Mutations in a minibinder against RNA polymerase subunit sigma-70

The target was RNA polymerase subunit sigma-70 from Oscillospiraceae, possibly a single domain of it.

Target sequence: MGQANDRFQKLYEDLHDKMLRVAYRMVGSVETSEDLVQNAFLLALFQESELMRHPNPEGWLMRVLQNLALNERRRLKSHPETSLDSLLDLAGETPANALEDMLPKQLSKADREILIWRFEQNMDYDEIAERLGISETGCRSRVSRAVKRCRELLQQT

Starting binder sequence: SMTAEELMDRLEEIGDPDHDQGLLTLIILYHQIEMTEKRIAEIEANTDPGDPKAQRELRRLRRRLRFLKYLLKRAEKSVRKAIAEYEAANN

Predicted starting complex, target first:
Amino acid sequence: MGQANDRFQKLYEDLHDKMLRVAYRMVGSVETSEDLVQNAFLLALFQESELMRHPNPEGWLMRVLQNLALNERRRLKSHPETSLDSLLDLAGETPANALEDMLPKQLSKADREILIWRFEQNMDYDEIAERLGISETGCRSRVSRAVKRCRELLQQT
Amino acid sequence: SMTAEELMDRLEEIGDPDHDQGLLTLIILYHQIEMTEKRIAEIEANTDPGDPKAQRELRRLRRRLRFLKYLLKRAEKSVRKAIAEYEAANN
Repeated sequence: MGQANDRFQKLYEDLHDKMLRVAYRMVGSVETSEDLVQNAFLLALFQESELMRHPNPEGWLMRVLQNLALNERRRLKSHPETSLDSLLDLAGETPANALEDMLPKQLSKADREILIWRFEQNMDYDEIAERLGISETGCRSRVSRAVKRCRELLQQT
Repeated sequence: SMTAEELMDRLEEIGDPDHDQGLLTLIILYHQIEMTEKRIAEIEANTDPGDPKAQRELRRLRRRLRFLKYLLKRAEKSVRKAIAEYEAANN
């Protein structure tokens, strides 16, 4: 765990300027380039353990950045509702257990599972609702309560 | 501008499930920053300033703290934008 954190930070320090230059070439704005680089590392936060096991983590991050830049250009043409979930889909990798490791241990099994499905595995609300045998509205409510419970538990420690 | 805690409070008040990704991101990052700050304070309080092992660990933790704060700044910006869009649509 400590070794993975050091390698992730070193990856950021080694790549930051290169990623800014690549993003700027694609989108032509310093401010937007900084946003895209920040977003690439934000997406990587949930993938930290798997990324550090990846045979080419630098290439993975550059791929994510390029997809973010392409999506940004499309967003300006199409519509502004691109989400973190959509950006992870563009990267083409399913996250391994990074969010699970960051969730509080006291979280109930049901709450932990629904957060993993929704935010680590990017399962849509209608699929989760089908698995649980509940309405989509009920599923959205359960996810929101699980997020609030996570906040409460983490603030206790 | 609003702190991370104020942003989390505002998102909970709004209660829109479309904001839950950003809310969870803020919650996790804020906690990771607090844990890192506590660890730095522990080392500073419990070791000699000249201890080279303690100084190496402090440098590592301070780099981690800068990184986590960089990520938090981005998550806050994204959440502020989402709140502004919600307020514009509802005012």

Nothing was measured in a lab, so every structure and outcome described here is a computed prediction.

The first design carried L71F: no predicted change in binding. In the binder's third helix, L71 had rested against the target's L42, whereas the phenylalanine lay against F41 and L45. Trading one greasy contact for another seems to have been an even exchange, and the mutation was not kept.

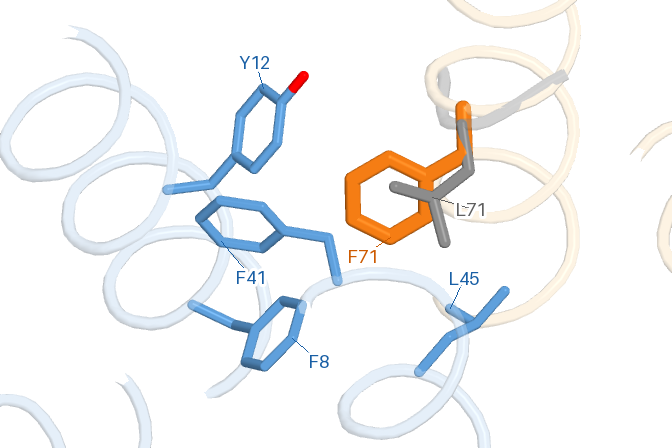
L71F with the old binder laid onto the new pose, showing the old side chain in gray, the new one in orange and the target's F8, Y12, F41 and L45 in blue. Each close-up shows one of several predicted models, with close polar atoms joined by dashes; the text counts only contacts that most of the models share.

The binder bearing M8D was predicted to underperform the parent sequence by a wide margin. M8, in the first helix, had packed against the target's R151, and with aspartate the complex could not be modelled reliably. An acid might seem a natural partner for arginine, but the binder's D9 and E12 already paired with R151. Methionine probably supplied something different, a nonpolar cover for the arginine's long side chain.

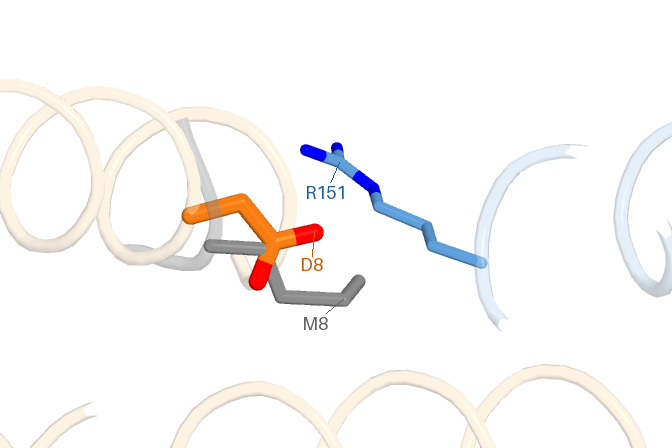
M8D laid onto the parent's pose, beside the target's R151.

With E5S, modelled binding held steady. E5, in the first helix, had only grazed the target's R151, and the serine design made a hydrogen bond to it involving the backbone. Such a peripheral contact apparently mattered little, and the parent sequence stayed as it was.

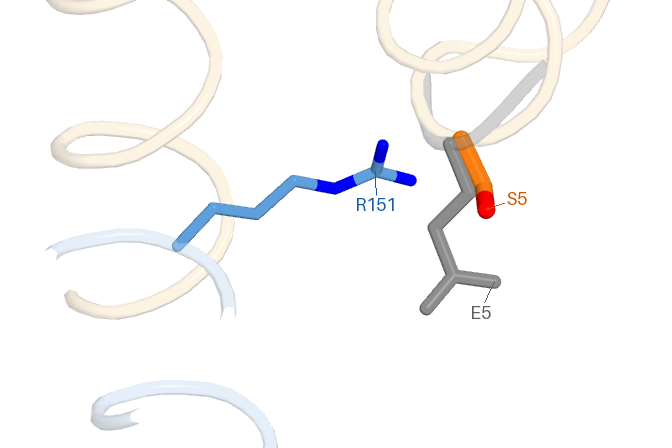
E5S near the target's R151, with the old binder laid onto the new pose.

There was reason to expect that I27F would make binding much weaker. I27, in the second helix, had also leaned on the target's R151, and the mutant had no dependable bound arrangement. Phenylalanine is hydrophobic too, so the likely difficulty was fitting a broad, rigid ring into space suited to isoleucine.

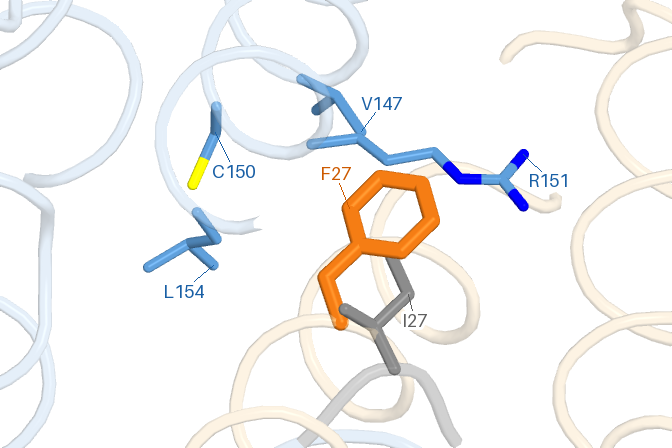
I27F among the target's V147, C150, R151 and L154.

Next came M8W: a worse binder in the prediction. Tryptophan packed against the target's R151 just as methionine had, so the contacts alone did not explain the loss. Its nonpolar surface may be why it fared better than aspartate, while its stiff rings may have followed the arginine less closely than a flexible chain.

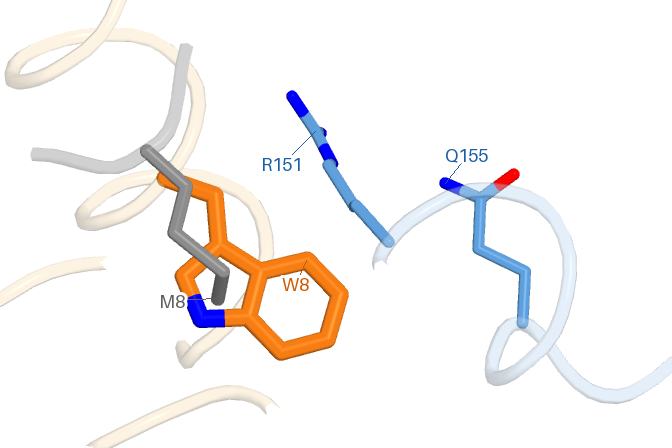
M8W beside the target's R151 and Q155.

The design with R64Y fell far short of the parent sequence in computed binding. R64, in the third helix, had just brushed the target's N5. Tyrosine hydrogen-bonded to N5 and packed against the target's F8, Q9 and Y12. The binder shifted, and its L24, I28 and Q32 reached the target's F46, L45 and N5, respectively. These additions did not account for the loss, though the shifted pose may have fitted less well overall.

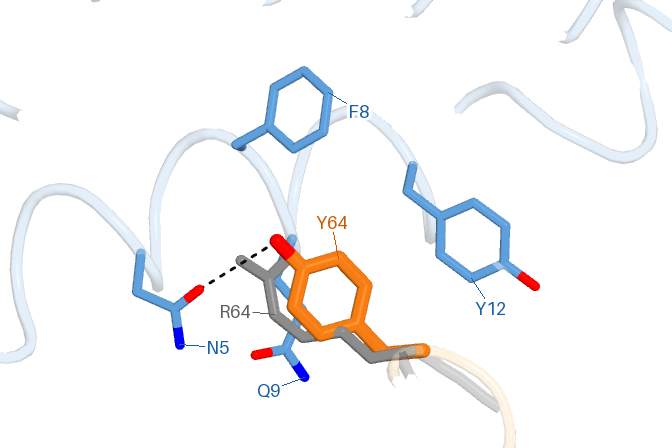
R64Y with the target's N5, F8, Q9 and Y12, the old binder laid onto the new pose.

L24A sharply lowered predicted binding. From the second helix, L24 had reached the target's L99 and F119, and with alanine no trustworthy pose emerged. A methyl group was probably too short to fill this hydrophobic site, suggesting that the leucine served as an anchor.

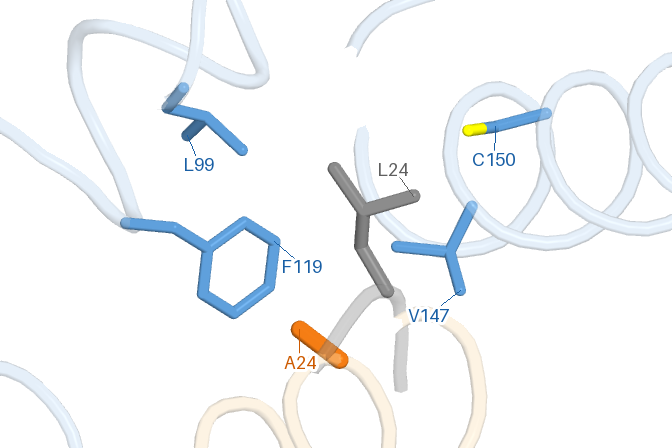
L24A facing the target's L99, F119, V147 and C150.

E12Y was expected to make binding to the target far weaker. E12, in the first helix, had lain against the target's K148 and R151 and formed a salt bridge with R151. Tyrosine kept only the packing on K148. The neutral ring evidently could not replace a negative charge beside these basic residues.

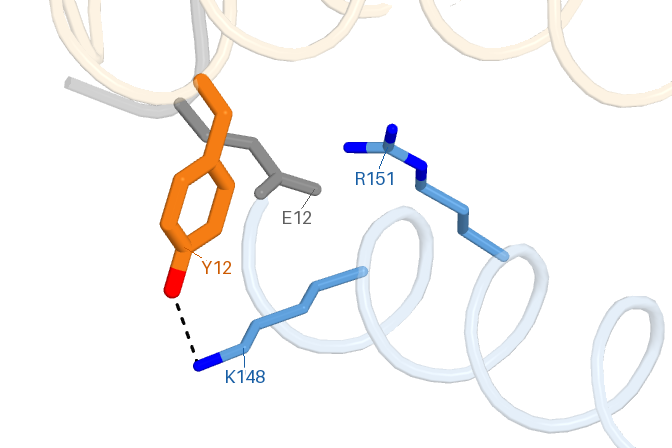
E12Y next to the target's K148 and R151.

Then came L24V: a worse binder, as modelled. Valine still touched the target's F119 but traded L99 for V147, and the pose moved. The binder's P17 gained the target's Y125, and its D20 left S144 to pack on F119 and pair with R118, while its D18 lost the salt bridge to R140. Valine cost less than alanine, consistent with a site that needs leucine's full reach.

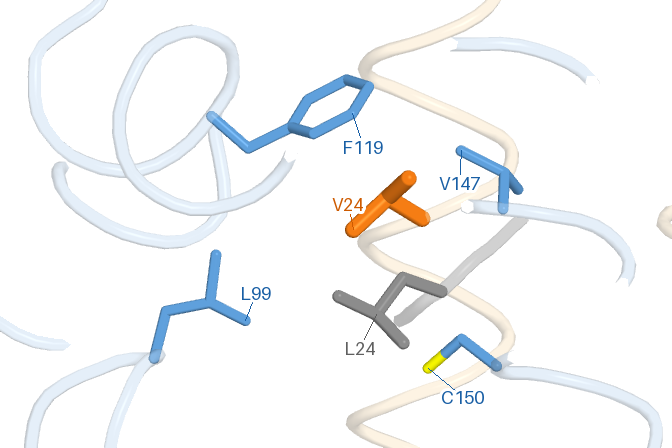
L24V facing the target's L99, F119, V147 and C150.

The binder bearing Q32R was predicted to outperform the parent sequence. Q32, in the second helix, had made no consistent contact, and arginine only skimmed the target's D101 and M102. However, the binder settled differently, bringing its L24 against the target's V147 and C150. The benefit may have come from this fuller seating of the leucine, perhaps helped by a positive charge near D101. The Q32R design became the parent sequence.

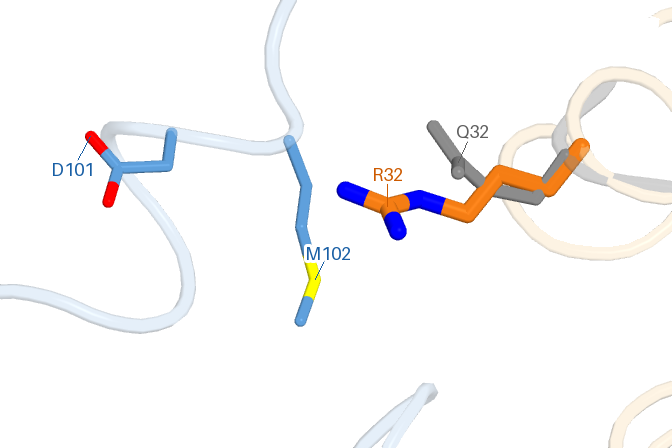
Q32R near the target's D101 and M102, with the old binder laid onto the new pose.

On this new parent, H19F lowered computed binding. Neither histidine nor phenylalanine at this second-helix position made lasting contact with the target, although the pose shifted. The contacts left the loss unexplained, and the mutation was dropped.

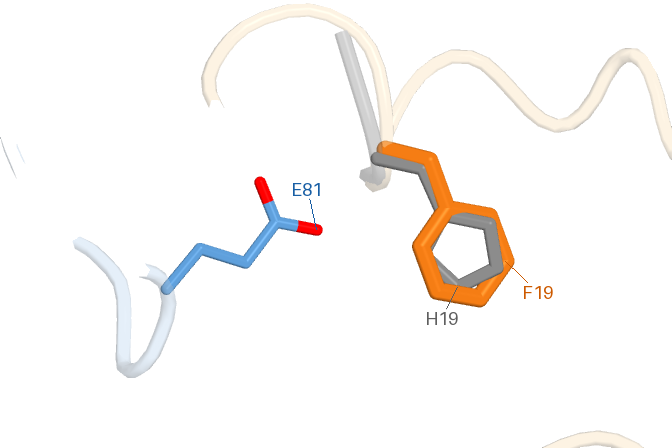
H19F and the target's E81, with the old binder laid onto the new pose.

There was reason to expect that R74V would leave binding neither stronger nor weaker. R74, in the third helix, had touched the target's Q38 in the starting design but had no stable partner in the current parent. Valine packed against the target's F46, though in a different pose. That hydrophobic contact brought no evident advantage, and R74 was retained.

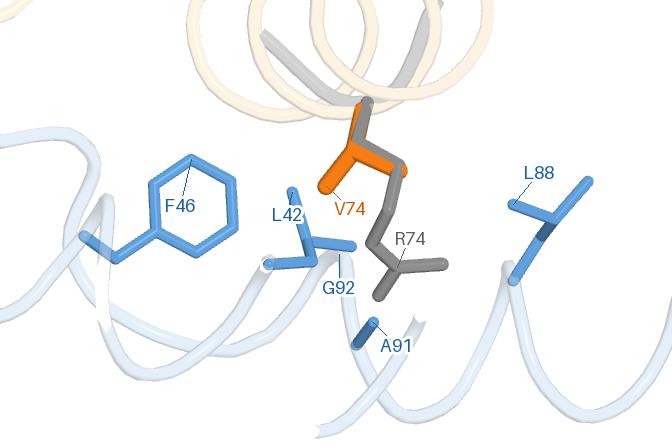
R74V with the target's L42, F46, L88, A91 and G92, the old binder laid onto the new pose.

The following design carried M8Q: a much worse binder by prediction. Glutamine preserved the packing on the target's R151 and added a hydrogen bond to it, while a shift brought the binder's L24 against the target's L99. The contacts gave no clear cause. Since both polar replacements fared worse than tryptophan, however, nonpolar character at position 8 probably mattered more than polar bonding to the arginine.

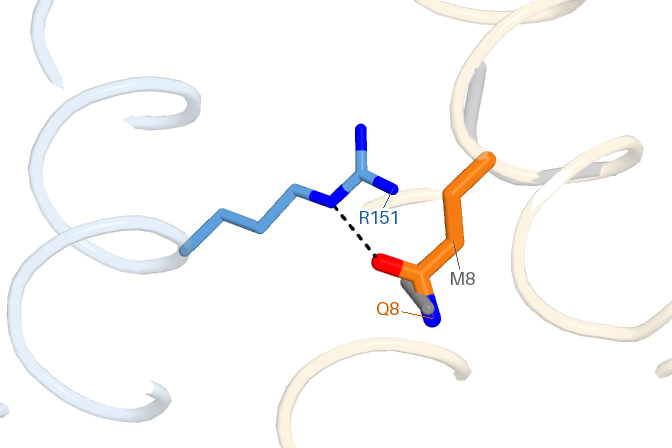
M8Q beside the target's R151, with the old binder laid onto the new pose.

The design with T25I surpassed the parent sequence in modelled binding. T25, in the second helix, had made no regular contact with the target. With a shift in pose, isoleucine packed against the target's L45 and F46. Replacing a small hydroxyl-bearing side chain with a larger hydrocarbon plausibly extended the hydrophobic face around the binder's L24 onto this greasy patch. The parent sequence now carried Q32R+T25I.

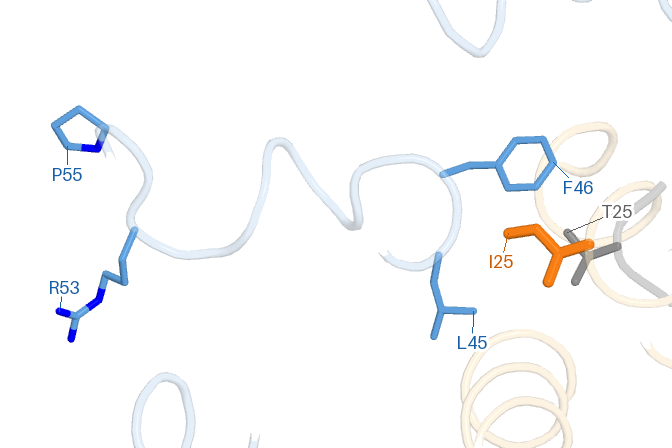
T25I with the target's L45, F46, R53 and P55.

I27W greatly reduced predicted binding. Tryptophan kept isoleucine's contact with the target's R151 and also reached V147, but the binder's L23 and L24 both lost their hold on V147. The large ring appeared to displace its neighbors, which agreed with the result for phenylalanine in suggesting limited room at position 27.

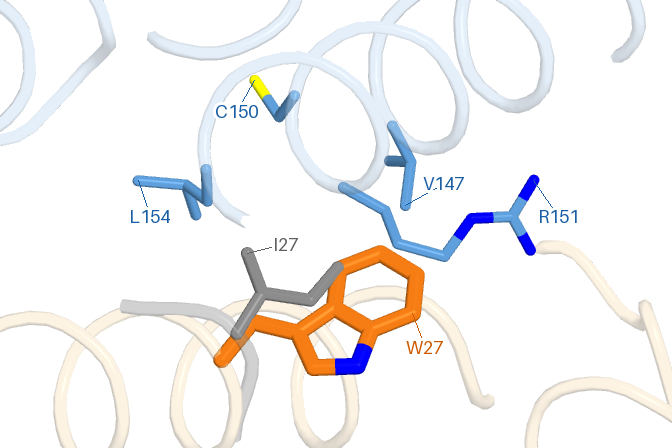
I27W among the target's V147, C150, R151 and L154.

L23F was expected to weaken binding substantially. This second-helix position packed against the target's V147 with either side chain, but with phenylalanine the pose shifted and the binder's E12 no longer packed against the target's R151. The extra bulk may have pushed the binder out of its close fit, so L23 stayed.

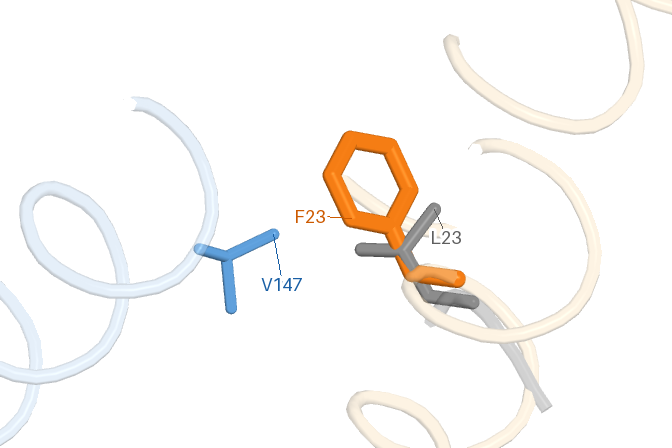
L23F against the target's V147, with the old binder laid onto the new pose.

The best design overall was Q32R+T25I, which was predicted to bind far better than the starting binder and had a confidently modelled interface.

Final binder sequence: SMTAEELMDRLEEIGDPDHDQGLLILIILYHRIEMTEKRIAEIEANTDPGDPKAQRELRRLRRRLRFLKYLLKRAEKSVRKAIAEYEAANN

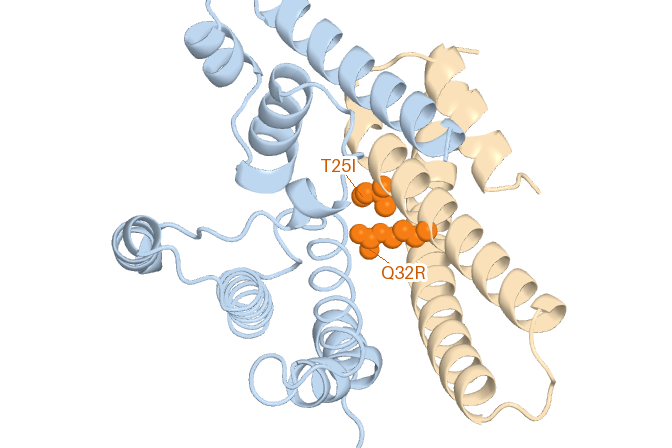
The whole final complex, with the target in pale blue, the binder in pale orange and the Q32R and T25I side chains as orange spheres.

The predictions favored a hydrophobic, mostly aliphatic face on the binder's second helix. In the best design, L24 sat among the target's F46, L103, F119, V147 and C150, and shortening it had been costly. The binder's L23 and I27 met the target's V147 and R151, respectively, and neither accepted the aromatic rings tried. Isoleucine was preferred over threonine at binder position 25, where it joined I28 and L29 in covering the target's L42, L45 and F46. Arginine was preferred over glutamine at position 32, though its partner was uncertain, since in the best design it hydrogen-bonded to the target's N39 instead of lying by D101.

Around the target's R151, the models favored both nonpolar cover and negative charge, with methionine at binder position 8 and acidic residues at 9 and 12. The binder's D18 and D20 added polar contacts with the target's R140 and S144. On the third helix, R60, R63, R64 and R74 ended up paired with the target's E31, E34, D35 and E48, respectively, although those pairings varied with the pose. Positions 5, 71 and 74 each tolerated the one mutation tried.

The predictions argued against polar or bulky residues at binder position 8, smaller ones at 24, and the aromatic replacements tried at 12, 19, 23, 27 and 64. Extra contacts were a poor guide by themselves, and the favored mutations both came at second-helix positions that had previously lacked a steady partner.